# Fitting a minibinder to a charged face of a DivIVA domain

How does a small protein hold on to a surface made largely of charged side chains? Such groups are already well solvated, so pairing them repays only part of the cost of removing their water, and nonpolar contact has to be found where it can. That is the problem posed by this site on a DivIVA domain-containing protein from Herbiconiux.

Target sequence: MKSQDVQEKTFVGTKWREGYEIDQVDSLLARVQQTLVAYEEGRAASGGIVTADEVVRSRFDQTKFRAGYDQDQVDDFLDEVAVALREREAR

Starting design, a 90-residue minibinder: SANLTPAELVARAEVTAMRIFQFATEPEPSAENEEYLVNRAAELRRASPAAFELVRRLFGRLLEELEGNPDLRRITRRRFDVIMERAARQ

The two are predicted to dock like this:
Amino acid sequence: MKSQDVQEKTFVGTKWREGYEIDQVDSLLARVQQTLVAYEEGRAASGGIVTADEVVRSRFDQTKFRAGYDQDQVDDFLDEVAVALREREAR
Amino acid sequence: SANLTPAELVARAEVTAMRIFQFATEPEPSAENEEYLVNRAAELRRASPAAFELVRRLFGRLLEELEGNPDLRRITRRRFDVIMERAARQ
């Protein structure tokens, strides 16, 4: 998984079923993208870097009767993000 | 994504253990999240029975974080066991 994969990732929106708050998901993915860029450039971890454990622990407010990201799509993607981060952390 | 390396299998076992631990310590864990985790654990078992057993060892180490809260530790262990038993049957 590359930083560009995170930058290009899109999720289906929801209207009438529970989804995740868009701003909260986007905020986490921005930090994930920065973390992956740092690894790709060989830089040491610094402030704003996110770990696999932090991704797993992340929680998002649920939306109801308003726009949100599809929960299954976000969960599936964040699992792949966590695996990719964990592999980098083990190096 | 056809073949998983040993390093990727270990990383998936670690993330699976951490995800189940997060779920199992929640005050009111959702049935939808449980179903999702059962399916992810079953997928790992089918890919690597060794990685599936590694989840058990890793979860055991995470449970040590709860020694100061025996009621939470007991419930957390029970919820983990339910997920792993369900995943083993799929």
């Amino acid at each position: 998984m590359k930083s560009q994969d995170v930058q290009e990732k899109t999720f289906v929106g929801t209207k009438w079923r529970e989804g995740y708050e868009i701003d909260q998901v986007d905020s986490l993915l921005a930090r994930v993208q920065q973390t992956l860029v740092a690894y790709e450039e060989g830089r040491a971890a610094s402030g704003g870097i996110v770990t696999a454990d932090e991704v797993v622990r992340s929680r998002f407010d649920q939306t109801k009767f308003r726009a949100g990201y599809d929960q299954d799509q976000v969960d599936d993607f964040l699992d792949e993000v966590a695996v990719a981060l964990r592999e980098r952390e083990a190096r | 994504s056809a073949n998983l390396t040993p390093a990727e299998l270990v990383a998936r076992a670690e993330v699976t253990a951490m995800r189940i631990f997060q779920f199992a310590t929640e005050p009111e864990p959702s049935a939808e999240n449980e179903e999702y985790l059962v399916n992810r654990a079953a997928e790992l078992r089918r890919a690597s029975p060794a990685a599936f057993e590694l989840v058990r060892r890793l979860f055991g180490r995470l449970l040590e974080e709860l020694e100061g809260n025996p009621d939470l530790r007991r419930i957390t262990r029970r919820r983990f066991d339910v997920i792993m038993e369900r995943a083993a049957r799929q």

One target helix displays an acidic stripe of Asp72, Asp75, Asp76, Asp79 and Glu80. The target's Val56, Ala82 and Val83 offer small nonpolar patches, and its Arg57, Arg59 and Arg86 add positive charge. The starting binder meets this surface mainly with its first two helices.

Every structure and outcome here is computed, and none rests on a binding measurement. Each step makes substitutions in the best binder so far, the incumbent, and is judged against it.

## Step 1: Arg12Gln, Val15Leu, Arg19Glu

On binder helix 1, Arg12 pairs with target Glu80 and rests on Val83, Val15 lies against target Ala82 and Val83, and Arg19 touches target Val56 while pairing with Asp79. The variant is expected to be a much weaker binder. It has no reliable modelled placement. Removing two positive charges and adding a carboxylate opposite the acidic stripe is a plausible cause, though the substitutions cannot be separated.

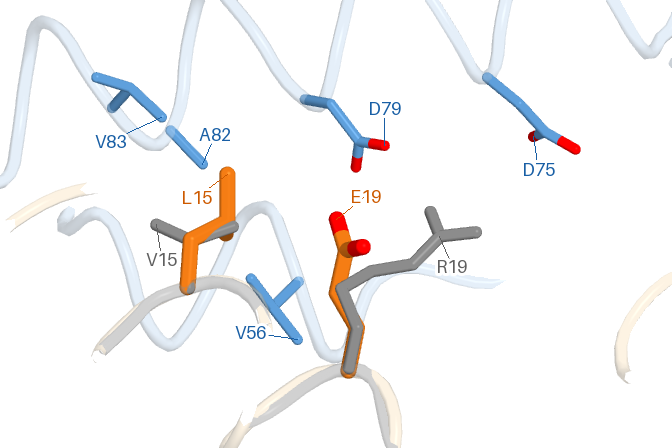
Arg19Glu and Val15Leu overlaid on the incumbent's pose near target Val56, Asp79 and Val83, with old side chains gray, new ones orange and target residues blue. Only one of the repeated predictions is pictured each time, with dashes for its possible hydrogen bonds; the text counts only contacts that most of the models share.

## Step 2: Tyr36Ile

Tyr36, on binder helix 2, lies over target Asp75 and Asp79 and hydrogen-bonds to Asp76 and Asp79. With isoleucine there, a weaker binder is expected, and the docking becomes uncertain. Tyrosine probably suits this spot because it combines a broad ring with a hydroxyl that can donate to a carboxylate. Isoleucine has neither.

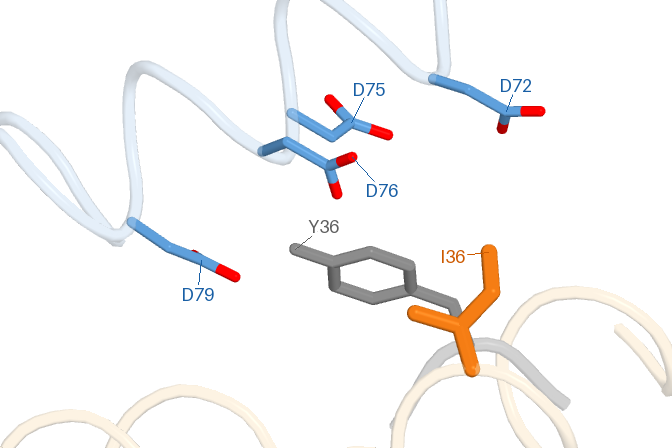
Tyr36Ile beside target Asp75, Asp76 and Asp79.

## Step 3: Ala11Leu, Arg19Asp, Tyr36Phe

Binder Ala11 touches target Arg86, while Arg19 and Tyr36 both engage target Asp79. This combination is expected to bind far more weakly, and no dependable complex emerges. Asp79 would lose both the tyrosine hydroxyl and its arginine partner, facing another acid instead. The step cannot tell us whether phenylalanine alone would serve.

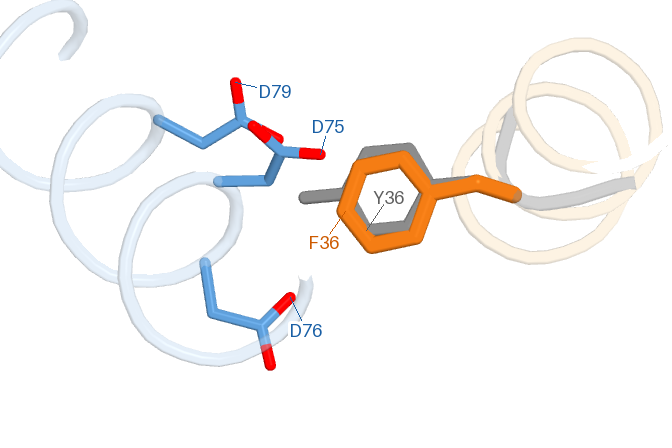
Tyr36Phe overlaid on the incumbent's pose near target Asp75, Asp76 and Asp79.

## Step 4: Arg19Asn

Only binder Arg19 changes, the residue that spans target Val56 and Asp79. The result is expected to be a much weaker binder, with no settled position on the target. Asparagine brings no negative charge, so repulsion is not needed to explain the loss. Arginine's reach and positive charge appear valuable in themselves.

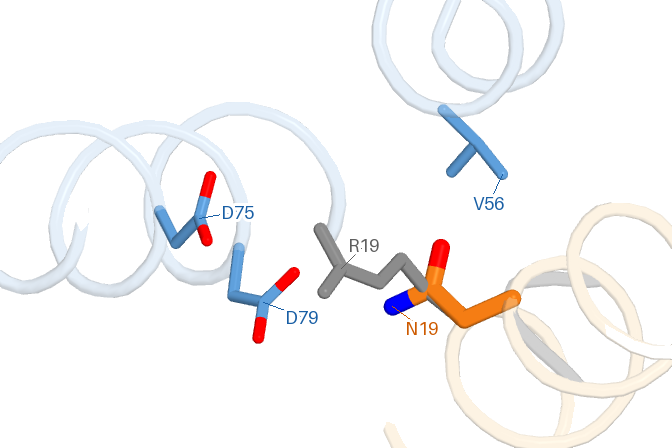
Arg19Asn overlaid on the incumbent's pose near target Val56, Asp75 and Asp79.

## Step 5: Arg12Ala, Glu26Gln, Glu64Ser

Binder Arg12 forms a salt bridge with target Glu80, and Glu26, in a binder loop, forms one with target Arg59. Glu64, on helix 3, has no lasting contact. Much weaker binding is expected, and the variant cannot be docked with confidence. Giving up both ion pairs may be responsible, but their shares are unknown.

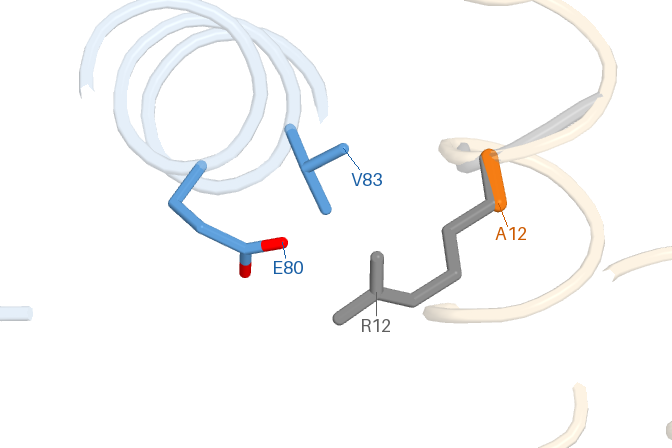
Arg12Ala overlaid on the incumbent's pose near target Glu80 and Val83.

## Step 6: Arg40Glu

From binder helix 2, Arg40 pairs with target Asp79 and Glu80. Reversing its charge is expected to give a far weaker binder, whose placement is unresolved. A glutamate here would face the very carboxylates that arginine offsets, probably turning attraction into repulsion.

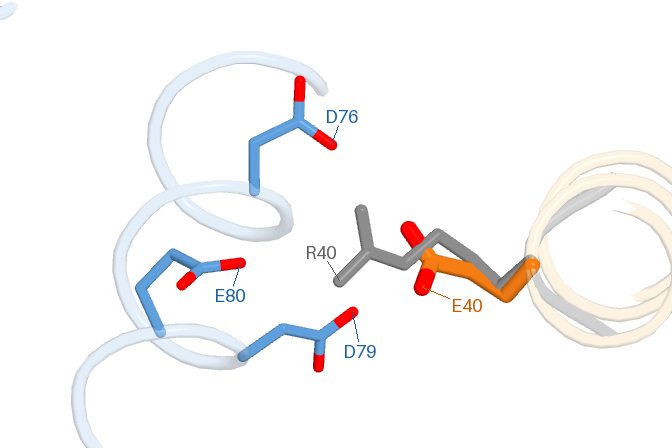
Arg40Glu overlaid on the incumbent's pose near target Asp76, Asp79 and Glu80.

## Step 7: Arg12Ile, Glu14Ala, Arg19Met

Binder Arg12, Glu14 and Arg19 pair with target Glu80, Arg86 and Asp79, respectively. The variant is expected to be a much weaker binder and finds no convincing fit. Methionine keeps some of arginine's length, but the set as a whole suggests that nonpolar surface cannot replace these ion pairs.

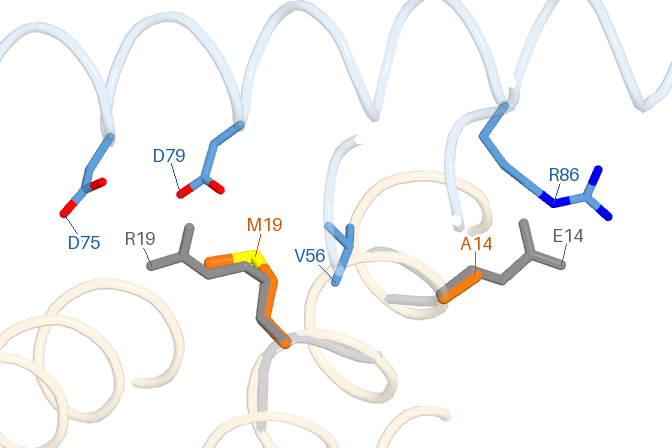
Arg19Met and Glu14Ala overlaid on the incumbent's pose near target Val56, Asp79 and Arg86.

## Step 8: Ala7Phe, Gln22Glu, Glu26Tyr

Binder Ala7 only grazes target Glu87, Gln22 leans on target Arg57, and Glu26 pairs with target Arg59. A weaker binder is expected from the three together. Glutamate near Arg57 looks reasonable on paper, but without a trustworthy model of the complex, the cause of the loss stays open.

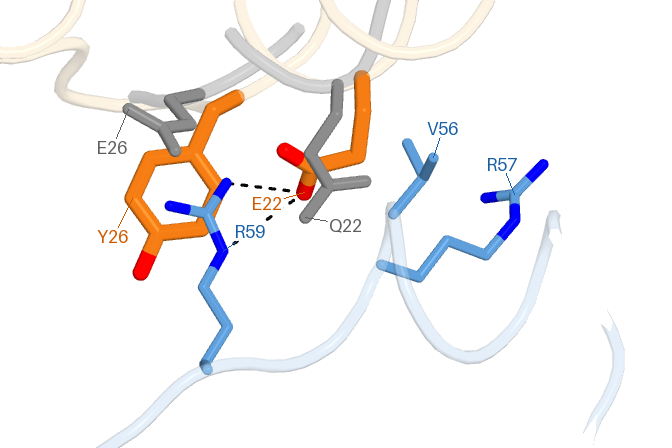
Gln22Glu and Glu26Tyr near target Val56, Arg57 and Arg59.

## Step 9: Arg12Gly, Glu14Lys, Arg19Tyr

These substitutions replace the binder's partners for target Glu80, Arg86 and Asp79. Binding is expected to be far weaker, and the binder's position is again uncertain. Besides the lost salt bridges, lysine would put positive charge beside target Arg86, and glycine may loosen helix 1.

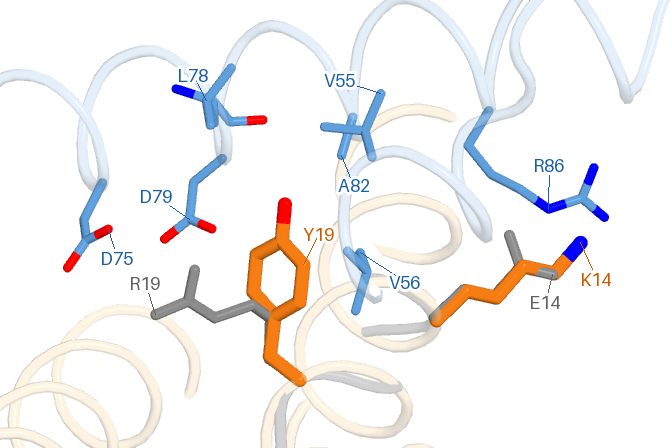
Arg19Tyr and Glu14Lys overlaid on the incumbent's pose near target Val56, Asp79 and Arg86.

## Step 10: Glu65Arg

Glu65, on binder helix 3, makes only glancing contact with target Arg57. The variant is expected to bind about as well as the incumbent, which stays. The new arginine sits near the like-charged Arg57, and binder Ala11 gains contact with target Glu87. At this exposed edge, water may screen the repulsion.

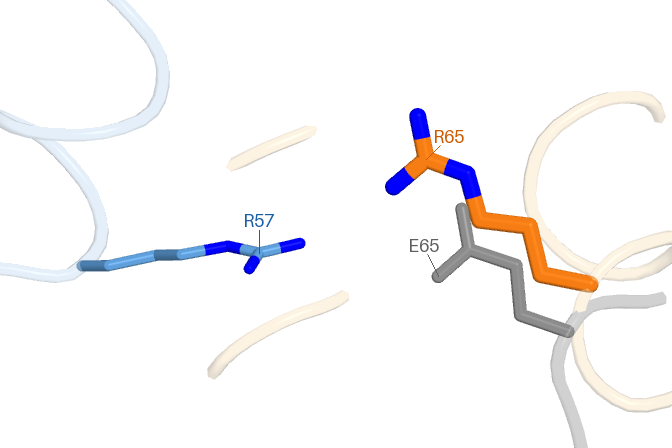
Glu65Arg beside target Arg57.

## Step 11: Ala11His, Val15Pro, Glu26Asp

Binder Ala11 meets target Arg86, Val15 covers target Ala82 and Val83, and Glu26 reaches target Arg59. This variant is expected to be a weaker binder, with no well-defined docking. Proline is a natural suspect because it interrupts a helix's backbone hydrogen bonding, though the bulkier histidine or shorter aspartate could also contribute.

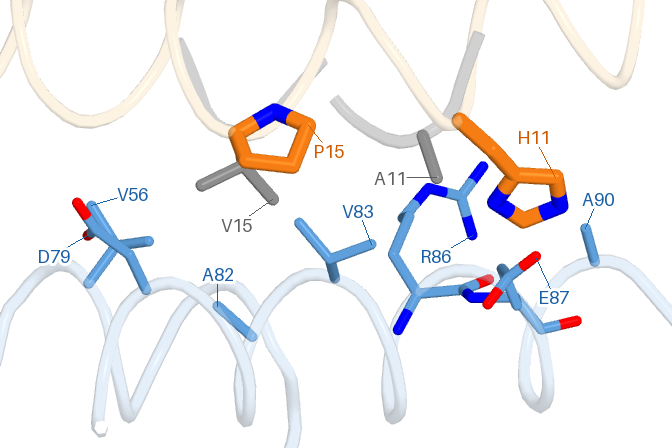
Val15Pro and Ala11His overlaid on the incumbent's pose near target Ala82, Val83 and Arg86.

## Step 12: Val10Thr, Phe23Tyr, Leu62Arg

Binder Val10 and Phe23 lie on helix 1 and Leu62 on helix 3, and none is in steady contact with the target. The variant is expected to be a much stronger binder and becomes the incumbent, carrying all three substitutions forward.

Thr10 and Tyr23 still make no lasting contact, and Arg62 lies near the like-charged target Arg57, so their own contacts do not explain the gain. The whole binder, however, shifts. Its Arg12 now lies against target Asp79, Glu14 against Val56 and Val15 against Asp75, while its Glu8 leaves target Glu87 and Ala11 leaves Arg86. The new seating may be the benefit, but no single substitution can be credited.

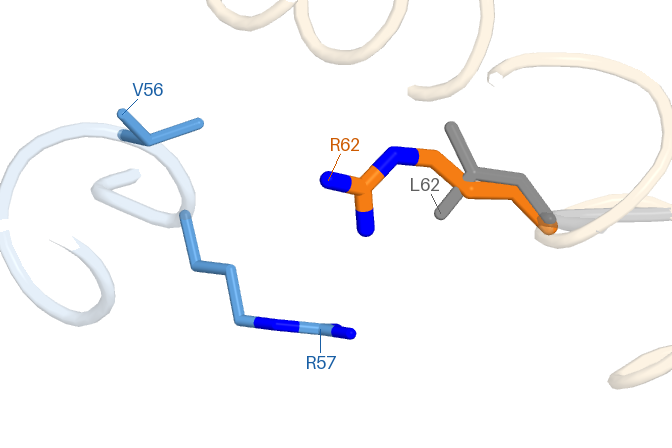
Leu62Arg near target Val56 and Arg57, with the old binder overlaid on the new pose.

## Step 13: Glu8Leu

In the shifted pose, Glu8 on binder helix 1 just brushes target Val83. With leucine, the design is expected to be a stronger binder, and it takes over as incumbent. Leu8 nestles against target Asp79, Glu80 and Val83. Binder Ala7 also reaches Val83, although binder Glu43 now approaches the like-charged target Asp72. Leucine probably helps by covering the valine and the carbon stems of the acids while removing a negative charge from their vicinity.

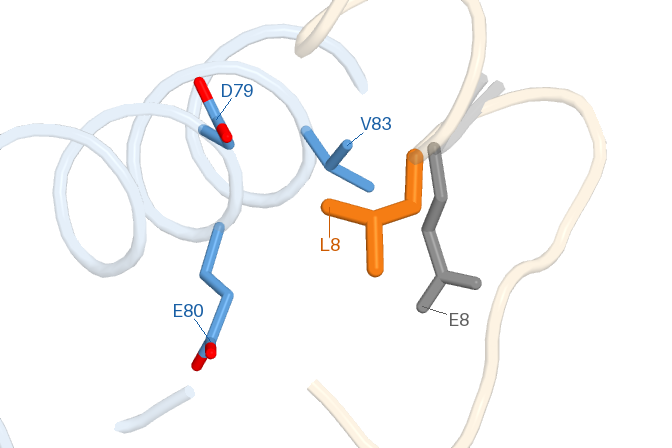
Glu8Leu beside target Asp79, Glu80 and Val83.

## Step 14: Ala11Val, Met18Leu, Arg19Tyr

Binder Ala11 now touches target Asp79, and Met18 lies across target Val56 and Arg57. Arg19 pairs with target Asp75 and hydrogen-bonds to Tyr20 and Ser58, including the serine's backbone. A much weaker binder is expected.

Val11 extends its contact to target Val83 and Arg86, but Leu18 scarcely reaches methionine's partners. Tyr19 touches and hydrogen-bonds to target Asp75, without the salt bridge or the bonds to the loop. Binder Glu14 loses target Val56, and Val15 loses Asp75 and Asp79. Dismantling the arginine network is a likely contributor, consistent with step 4.

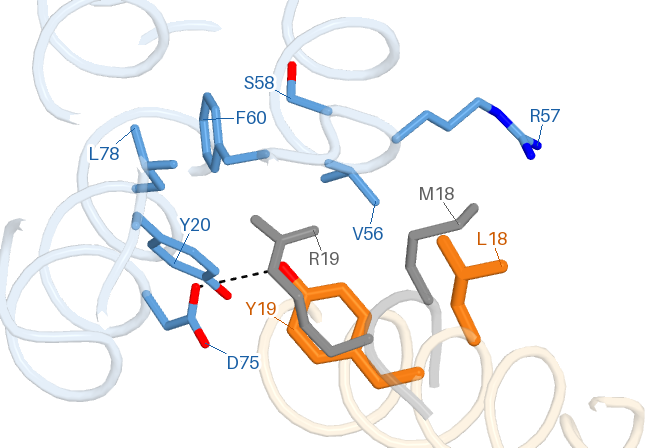
Arg19Tyr and Met18Leu near target Tyr20, Val56, Arg57, Ser58 and Asp75.

## Step 15: Met18Arg, Arg62Leu, Asp81Asn

Binder Met18 covers target Val56 and Arg57, Arg62 sits near that same arginine, and Asp81, on helix 4, has no steady contact. Together the substitutions are expected to weaken binding. Arg18 gives up Val56 and presses its charge against Arg57, Leu62 and Asn81 make no lasting contact, and binder Glu65 loses a salt bridge to Arg57. Trading nonpolar contact for repulsion is a plausible cause, but the reversion at position 62 could matter too.

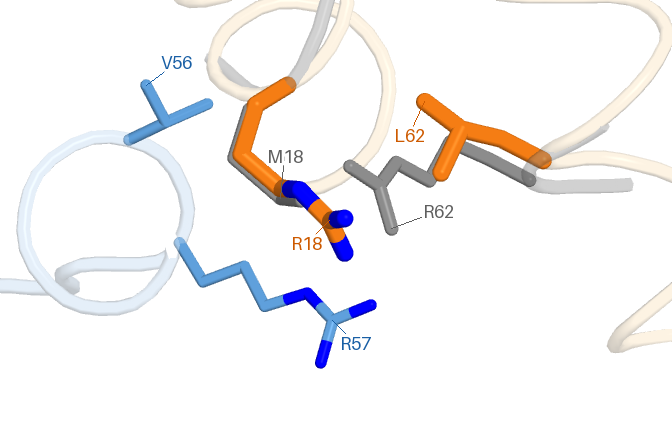
Met18Arg and Arg62Leu near target Val56 and Arg57.

## Step 16: Leu8Phe, Glu14Ile, Met18Tyr

Binder Leu8 contacts target Asp79, Glu80 and Val83. Glu14 and Met18 share target Val56, with Glu14 also pairing with Arg86 and Met18 touching Arg57. The variant is expected to be a far weaker binder. Phe8 loses Glu80, Ile14 keeps Val56 but cannot form the salt bridge, and Tyr18 retains only Arg57. Binder Ala11 and Val15 also lose contact with the acidic stripe, suggesting that the rigid rings may keep helix 1 from lying flush.

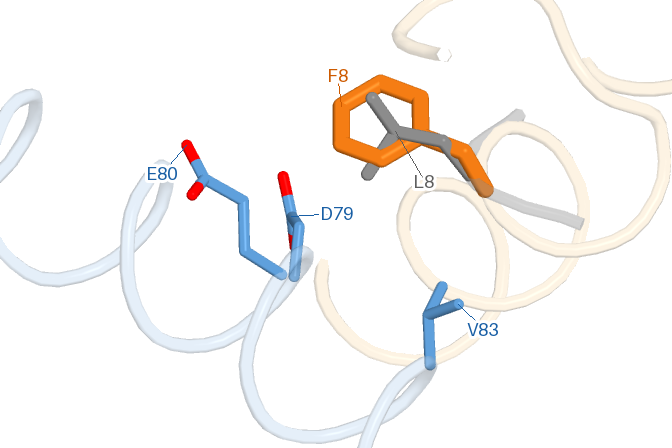
Leu8Phe beside target Asp79, Glu80 and Val83.

## Step 17: Glu26Gln

In the incumbent, the binder's loop residue Glu26 has only a marginal contact with target Arg59. Essentially unchanged binding is expected with glutamine, and the incumbent stays. Gln26 grazes target Gln62, and binder Gln22 loses a backbone hydrogen bond to Arg59. With the original salt bridge already gone, the charge at position 26 seems to matter little.

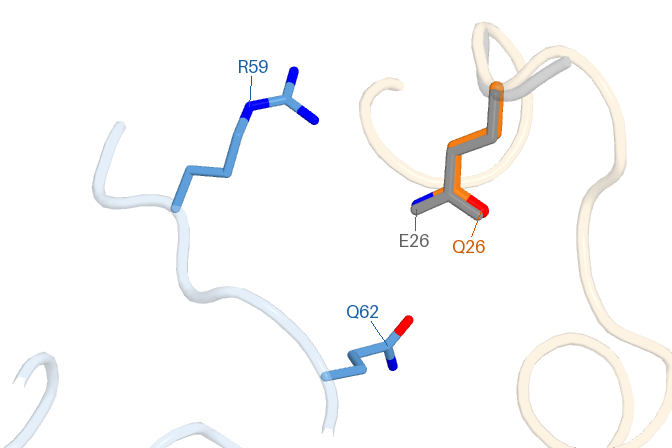
Glu26Gln near target Arg59 and Gln62.

## Step 18: Leu8Tyr, Ala11Ser, Arg12Glu

Binder Leu8, Ala11 and Arg12 all converge on target Asp79, with Arg12 supplying a salt bridge. The outcome is expected to be a much weaker binder, for which no credible arrangement is found. Glu12 would confront the acidic stripe with its own charge, and the other substitutions add hydroxyls where nonpolar side chains fitted. Any of these could contribute.

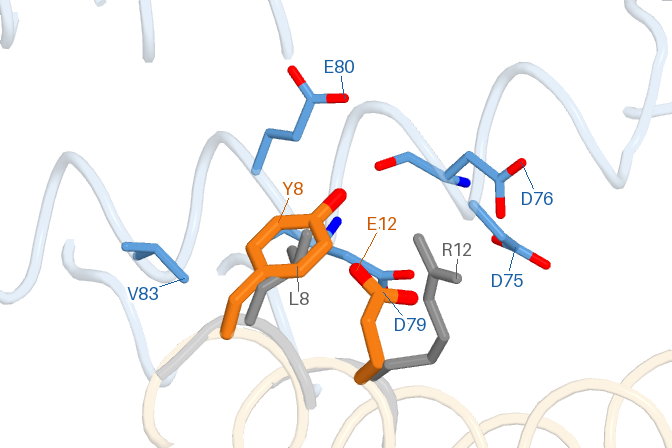
Leu8Tyr and Arg12Glu overlaid on the incumbent's pose near target Asp79, Glu80 and Val83.

## Step 19: Glu26Leu

Binder Glu26, at the fringe of target Arg59, becomes nonpolar. The variant is expected to be neither a stronger nor a weaker binder, so it is not kept. Leu26 makes the same faint contact. As in step 17, the position appears too peripheral in this pose for its chemistry to count.

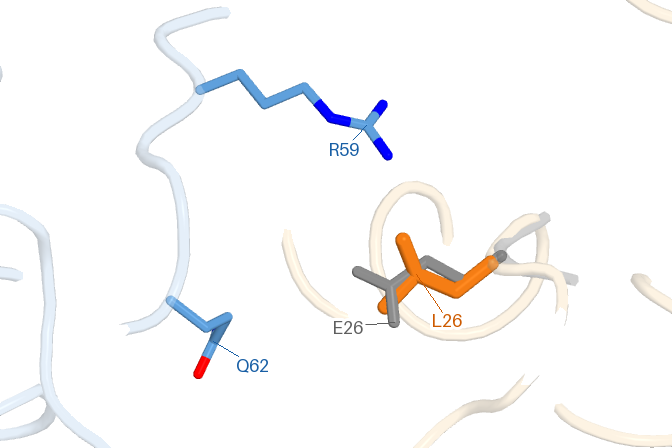
Glu26Leu near target Arg59 and Gln62.

## The resulting design

The best design is the incumbent from step 13, carrying Glu8Leu, Val10Thr, Phe23Tyr and Leu62Arg. It is expected to be a much stronger binder than the start, and its interface is modelled with confidence.

Final sequence: SANLTPALLTARAEVTAMRIFQYATEPEPSAENEEYLVNRAAELRRASPAAFELVRRLFGRRLEELEGNPDLRRITRRRFDVIMERAARQ

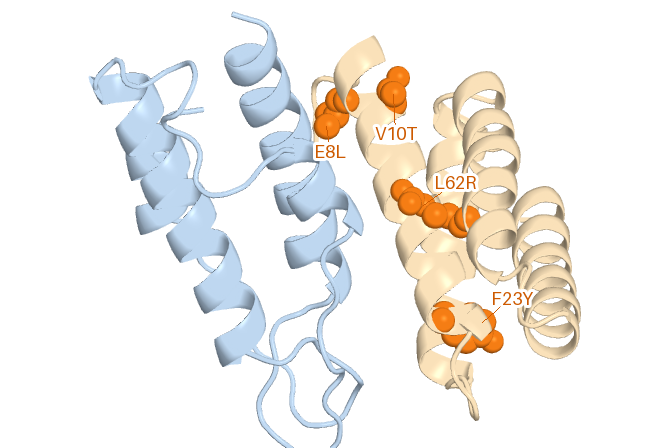
The final complex, with the target pale blue, the binder pale orange and side chains that differ from the start as orange spheres.

## What this target wants from a binder

The predictions favor positive charge and hydrogen-bond donors along the acidic stripe. In the final model, binder Arg19 joins target Asp75 to Tyr20 and Ser58, Arg40 pairs with target Asp76 and Asp79, and Tyr36 hydrogen-bonds to target Asp75. Single substitutions in the starting design support all three. Binder Arg12, paired with target Asp79, also looks worth keeping, though it is only ever changed in combination.

Around these, the predictions favor closely fitting nonpolar side chains on the binder: leucine at 8 over target Val83 and, less certainly, alanine at 11, valine at 15 and flexible methionine at 18, the latter two against target Val56. At the edges, binder Glu14, Glu32 and Glu65 pair with target Arg86, Lys64 and Arg57, respectively, while position 26 is tolerant. Binder Thr10, Tyr23 and Arg62 are best kept as a set, since their predicted benefit comes jointly.

The predictions disfavor acids at binder positions 12, 19 and 40, replacing Arg19 with a neutral residue, and trading Tyr36 for a purely nonpolar one. Aromatic rings at 8 or 18 and proline within helix 1 also warrant caution, although that evidence comes only from combined substitutions.